An aspartate stood at the entrance to a short strand, placing a negative charge beside a tyrosine and two isoleucines. It belonged to the target, the putative ribosomal protein YlxQ from Erysipelotrichales, and the binder was a nanobody. All structures and binding outcomes here came from computational prediction, not from measurement.

Target sequence: MSNFLNTLGLASRARKIVTGETLINKIRSNEVHFVIIATDASDNTKKKLTDKCTSYNVDYIITSNIDELSKAVGKNNRVALGIQDAGFAKNLKEKIGG

Starting nanobody: QVQLQESGGGLVQAGGSLRLSCAASGYTFGIYYIGWYRQAPGKEREFVAAIRFTTRTEYADSVKGRFTISRDNAKNTVYLQMNSLKPEDTAVYYCAAGVVTSGPEWYWGQGTQVTVSS

Here is the predicted structure of the unmutated complex.
Amino acid sequence: MSNFLNTLGLASRARKIVTGETLINKIRSNEVHFVIIATDASDNTKKKLTDKCTSYNVDYIITSNIDELSKAVGKNNRVALGIQDAGFAKNLKEKIGG
Amino acid sequence: QVQLQESGGGLVQAGGSLRLSCAASGYTFGIYYIGWYRQAPGKEREFVAAIRFTTRTEYADSVKGRFTISRDNAKNTVYLQMNSLKPEDTAVYYCAAGVVTSGPEWYWGQGTQVTVSS
């Protein structure tokens, strides 16, 4: 998990993270290669994002929590993160699973 | 917690086909890996095939070209299409899921028997 969160921080510093109200639109436009959704995001948010990711063939995972994800990217109250770079997306997926 | 239910096992003649299903239920978020393993009597459990996320598939050399793994995300179900079956494929087939929530967790189904007669 710590290597995963560190890589999120690198992606954030490289400005390759989309979050907030534009996330769904970026998924629809094929600008997002991987989506991370916090485990403590609302059920409505989880359903909305997982349905959208499935429809647009974007890989996702529900893991971590709002506090950890937010801190990793230097933000507050981030319920979900979109990865806008294929390289970072691949790297993050490789760090999942223990 | 995740519950896995296998189905589709049975008796089939050599050269025949079967399709196994693994349905996930309960708290199914965080699933990043669903795979099939098999165990013949007196042998260790061995890897057969897996799918990671929605797109990456992996196969054991002994089944490559004969078995195909696929996923129906809408139903939280993974399938193993087994073609050109051989007596050596006889085993109990287990579904396994890798799940990451606050940490990595691993879940197993109860298994389904596949018997290939010559």

Residues were numbered sequentially along each chain, with no antibody numbering scheme. The starting design, which served as the first lead, could not be placed on the target with confidence.

The first variant carried T54Y in the nanobody's CDR2, where the threonine had no reliable contacts. Predicted affinity stayed about the same, and the lead was unchanged. The large aromatic side chain left the placement just as uncertain.

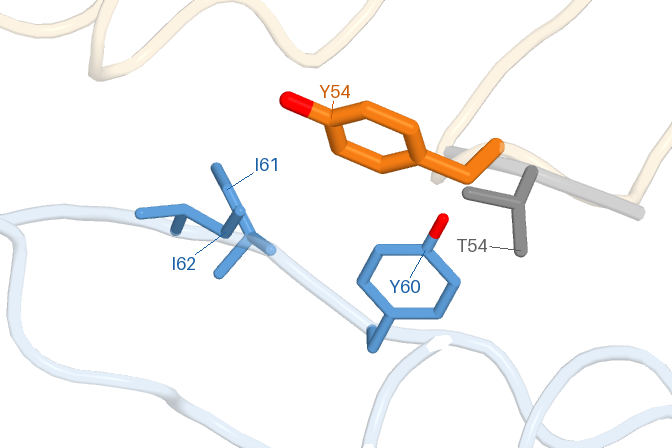
T54Y near target Tyr60, Ile61 and Ile62, with the old binder overlaid on the new pose; in all close-ups the old side chain is gray, the new one orange and target residues blue. Throughout, dashed lines are the polar contacts of just the one model drawn; the text goes by what most predictions agree on, which may be fewer bonds.

F53L replaced the neighboring phenylalanine, whose partners were also unknown. This variant was predicted to bind more weakly. It too lacked a dependable pose, so contacts could not explain the loss.

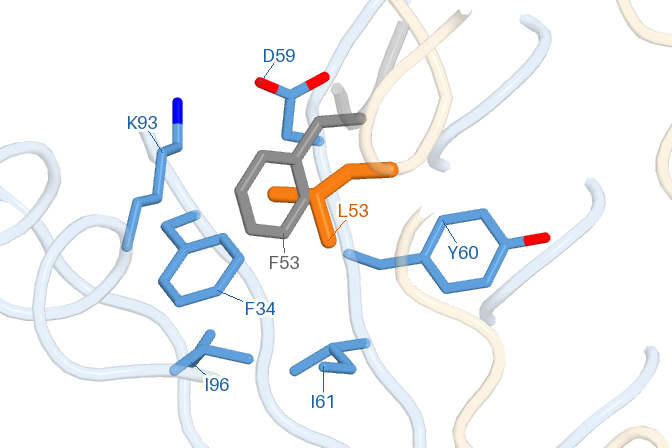
F53L near target Phe34, Asp59, Lys93 and Ile96.

In CDR3, T101F exchanged another threonine without established contacts for phenylalanine. The result was a predicted gain, and this variant became the current lead. A credible complex emerged: Phe101 lay against target Thr39, while its backbone hydrogen-bonded to Thr63 and to the backbone of Ser64. The added nonpolar surface may have helped the loop settle.

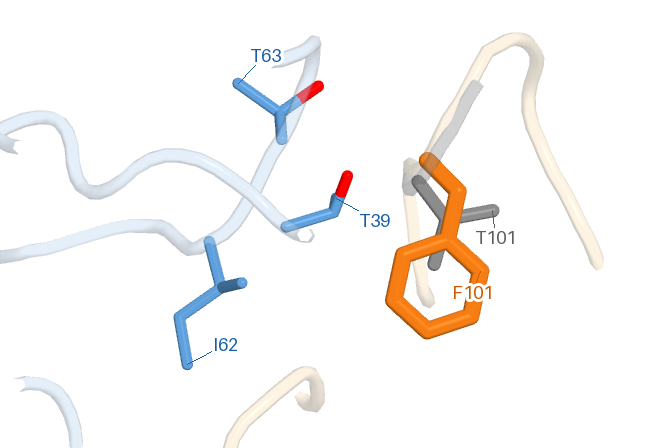
T101F beside target Thr39, Ile62 and Thr63.

In this lead, binder Phe53 rested against target Phe34, Asp59 and Lys93. F53Y, which added a hydroxyl to its ring, was predicted to weaken binding greatly. The pose became uncertain, perhaps because the site could not accommodate the extra polar group.

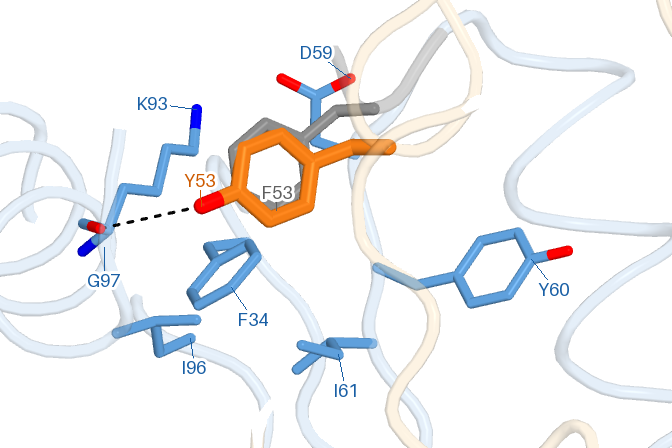
F53Y among target Phe34, Asp59, Lys93 and Ile96.

The next variant combined G30L in CDR1 with T55W in CDR2. The glycine had grazed target Ile62, and the threonine had brushed Asn57 and Asp59. Predicted affinity decreased sharply. No trustworthy pose remained, and either bulky replacement could have crowded the interface.

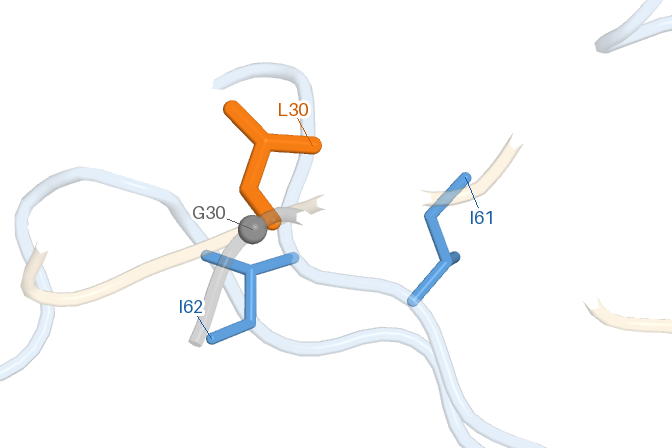
G30L beside target Ile61 and Ile62.

T55S removed only a methyl group from that same threonine near target Asn57 and Asp59. A large predicted loss followed, with no reliable placement. Such light contacts did not explain it, although threonine's branching may have supported the loop's shape.

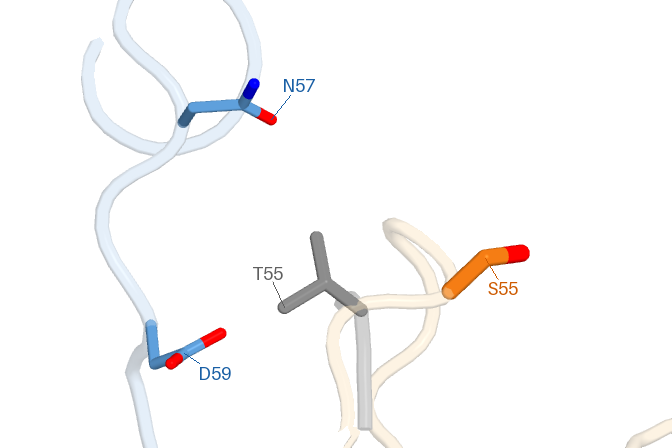
T55S beside target Asn57 and Asp59.

Binder Thr54 hydrogen-bonded to target Asp59 through both its backbone and its side chain. T54R was predicted to diminish binding. The complex was no longer well defined, suggesting that an opposite charge near Asp59 could not substitute for a well-placed neutral hydrogen bond.

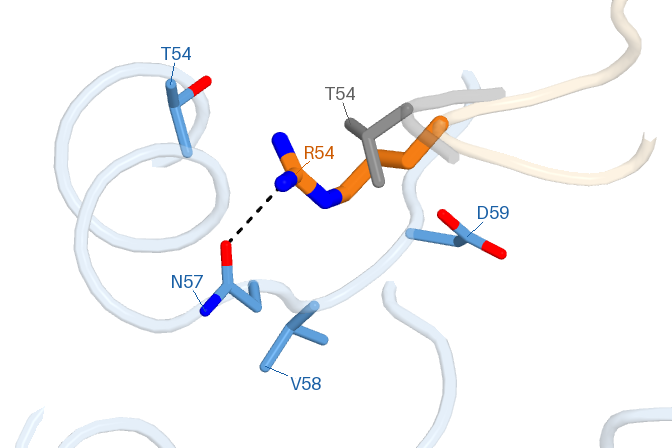
T54R near target Thr54, Asn57, Val58 and Asp59.

Y32D put a carboxylate in CDR1, where the tyrosine had covered target Ile61 and Ile96. The variant was predicted to bind far more weakly and could not be positioned reliably. A short, charged side chain was probably a poor partner for two isoleucines.

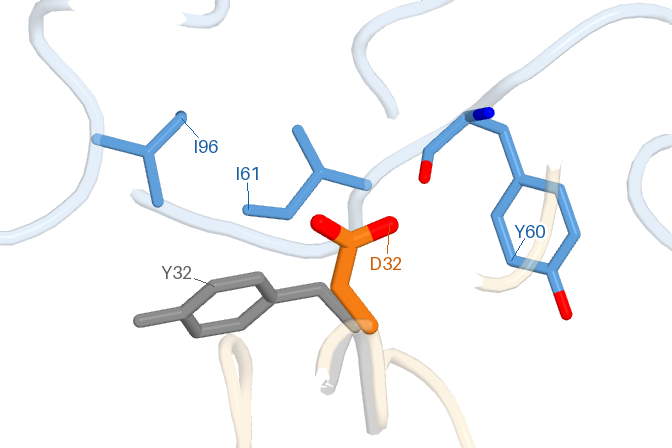
Y32D near target Tyr60, Ile61 and Ile96, with the variant overlaid on the lead's pose.

Y32Q offered those isoleucines a longer, neutral side chain in place of the tyrosine. Again predicted affinity fell steeply, and the pose was uncertain. Charge alone was therefore unlikely to explain both results, since each mutation also removed the ring's broad packing surface.

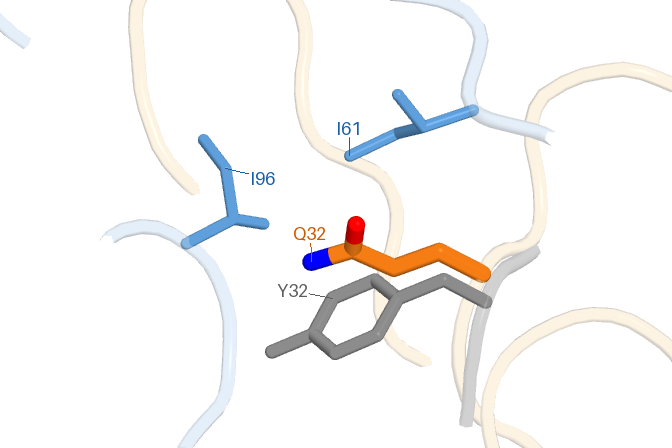
Y32Q beside target Ile61 and Ile96.

F53W enlarged the ring lying against target Phe34, Asp59 and Lys93. This brought a predicted loss and left no dependable pose. Aromatic character apparently did not suffice without the right size and shape.

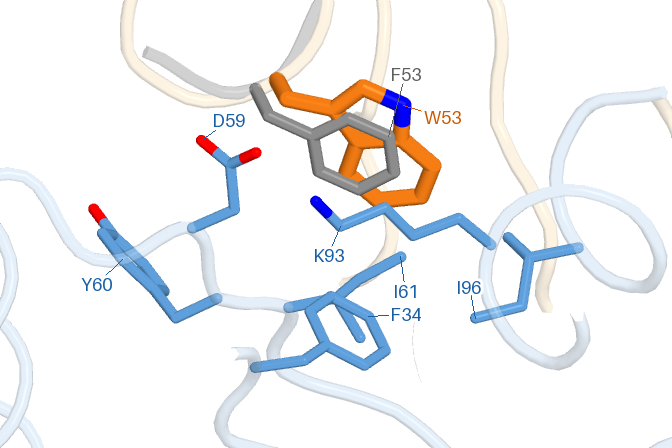
F53W among target Phe34, Asp59, Lys93 and Ile96.

F53P replaced the same phenylalanine with a residue that constrains the backbone. It was predicted to diminish binding severely, and the placement became doubtful. With leucine, tyrosine, tryptophan and proline all faring worse, the site seemed closely matched to phenylalanine.

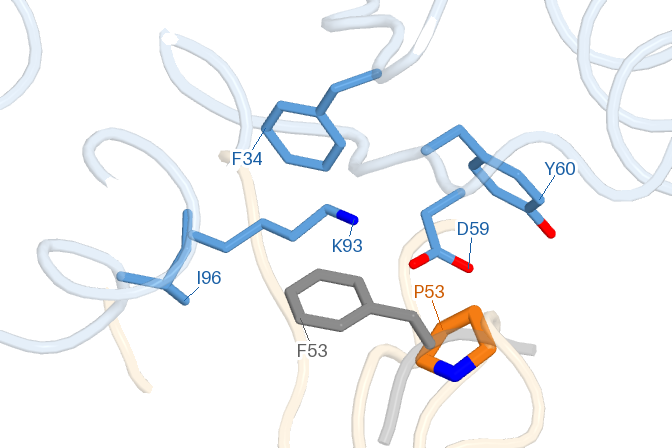
F53P near target Phe34, Asp59 and Lys93, with the variant overlaid on the lead's pose.

In CDR1, F29N substituted a small amide for a ring that leaned on target Ile62. Predicted affinity decreased. No new contacts could be trusted, but lost nonpolar packing was a plausible cause.

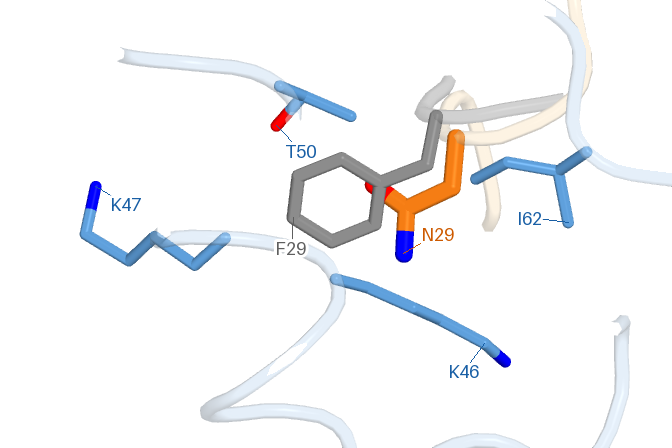
F29N near target Lys46, Thr50 and Ile62, with the variant overlaid on the lead's pose.

V100I added one carbon to a CDR3 valine whose backbone hydrogen-bonded to target Thr63. This was predicted to weaken binding substantially. The pose lost its definition, possibly because there was little room for a larger side chain.

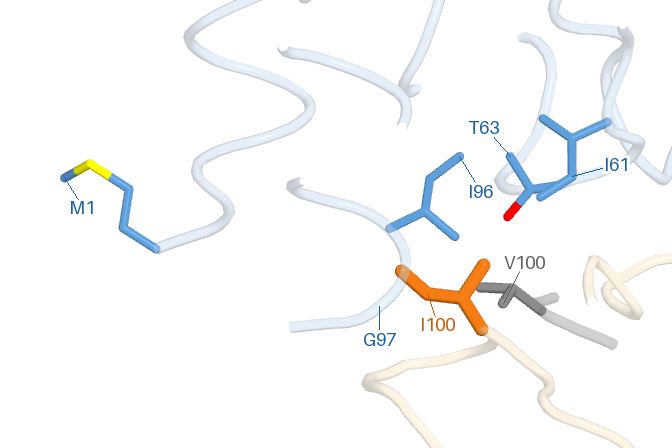
V100I among target Met1, Ile61, Thr63 and Ile96.

T55G and F101L were made together. The threonine had lightly touched target Asn57 and Asp59, while the phenylalanine had met Thr39 and formed backbone hydrogen bonds with Thr63 and Ser64. The pair produced a large predicted loss and no secure placement. A looser CDR2, the missing ring, or both could have been responsible.

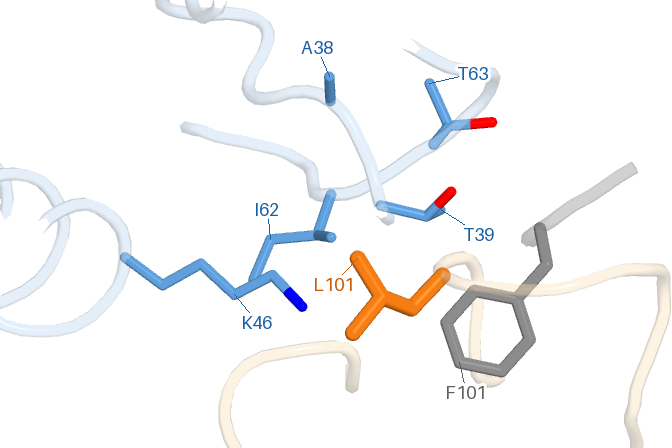
F101L near target Thr39, Ile62 and Thr63, with the variant overlaid on the lead's pose.

Another variant paired F29Y, at the ring on target Ile62, with T54Q, at the threonine hydrogen-bonded to Asp59. It was predicted to bind much more tightly and became the current lead, retaining T101F. Tyr29 packed against target Thr39, Lys46 and Ile62 and hydrogen-bonded to Lys46. Gln54 kept the backbone bond to Asp59, lay against Tyr60 and hydrogen-bonded to that residue's backbone.

The surrounding interface shifted as well. Binder Gly30 gained a backbone-to-backbone hydrogen bond with Ile62, and Thr55 gained packing on Asn57 and a backbone bond to Asp59. Meanwhile, binder Tyr32 left Ile61, Val100 lost its bond to Thr63, and Phe101 left Thr39. Both new side chains plausibly helped by combining packing with hydrogen bonding, but neither could be credited separately.

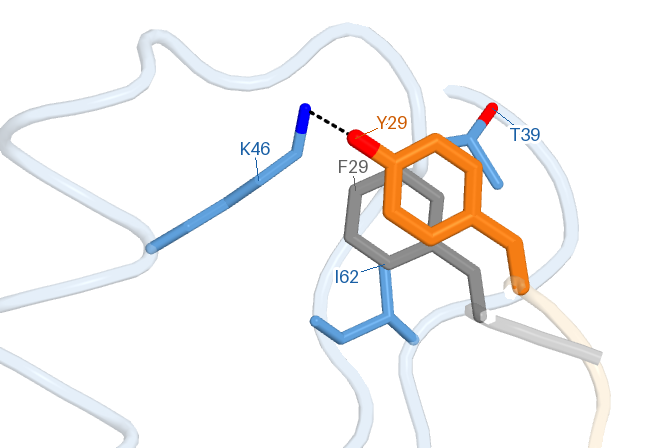
F29Y beside target Thr39, Lys46 and Ile62, with the old binder overlaid on the new pose.

V100A shortened the valine, which now rested on target Ile96. The mutation was predicted to boost binding strongly and was carried into the current lead. Ala100 only skimmed Ile61 and Ile96, but neighboring Phe101 gained contact with Ile96. Together with the earlier isoleucine result, this suggested that a small residue here let CDR3 sit closer to the target.

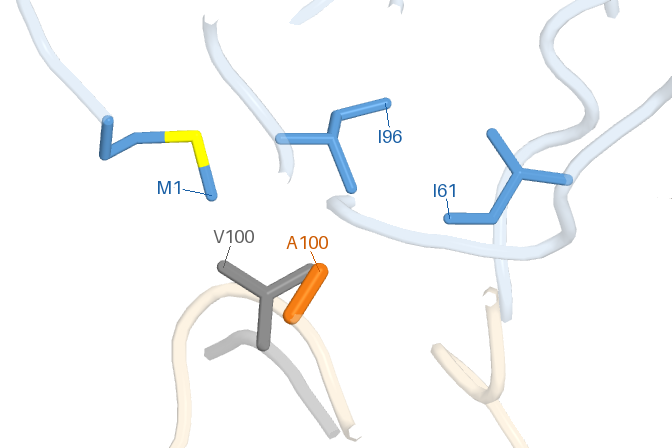
V100A near target Met1, Ile61 and Ile96.

Y29D and Y32H changed two CDR1 tyrosines at once. Tyr29 had contacted target Thr39, Lys46 and Ile62, with a hydrogen bond to the lysine, while Tyr32 had covered Ile96 and Gly97. Predicted affinity decreased greatly. Asp29 formed a salt bridge with Lys46 and still touched Ile62 but lost Thr39, and His32 kept only Ile96. The salt bridge apparently could not repay the reduced packing, though each mutation's share was unknown.

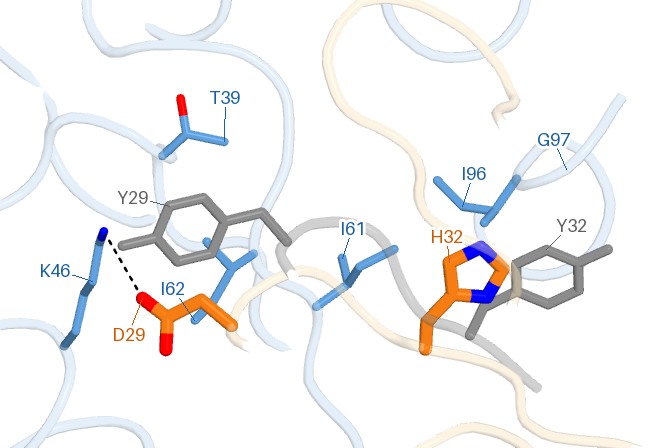
Y29D and Y32H near target Thr39, Lys46, Ile62, Ile96 and Gly97.

The best design overall carried F29Y, T54Q, V100A and T101F. It had a confidently modelled interface and was predicted to bind far more tightly than the starting nanobody.

Final nanobody: QVQLQESGGGLVQAGGSLRLSCAASGYTYGIYYIGWYRQAPGKEREFVAAIRFQTRTEYADSVKGRFTISRDNAKNTVYLQMNSLKPEDTAVYYCAAGVAFSGPEWYWGQGTQVTVSS

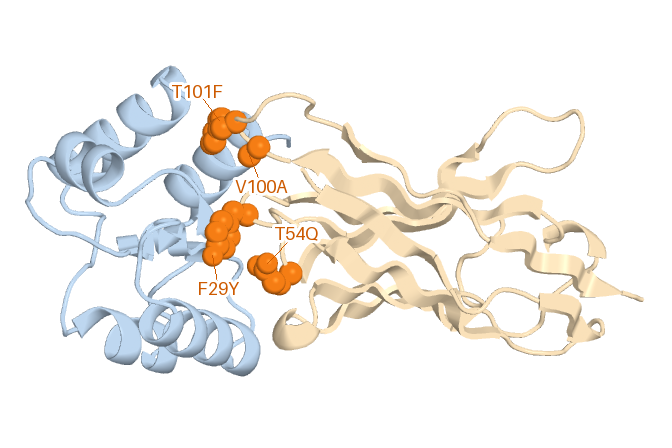
The whole final complex, with the target pale blue, the binder pale orange and the side chains that differ from the start as orange spheres.

On this target, the predictions favored aromatic packing around a hydrogen-bonded strand. Target Ile96 was a shared partner for three binder rings: Tyr32, which also covered Gly97; Phe53, which also met Phe34, Asp59 and Lys93; and Phe101, which also reached Met1 and Phe4. A fourth ring, Tyr29, spanned Thr39, Lys46 and Ile62. Along the target's stretch from Asp59 to Ile62, the hydrogen bonds came from neutral binder residues, namely Gln54, Thr55 and the backbone of Gly30, while framework Asn73 bonded to target Thr54 and Tyr60. Binder position 100 was best kept small. The predictions argued against replacing Phe53 or Thr55 even with close relatives, trading the CDR1 rings for smaller polar groups, or introducing a charge merely because the target offered an opposite one nearby.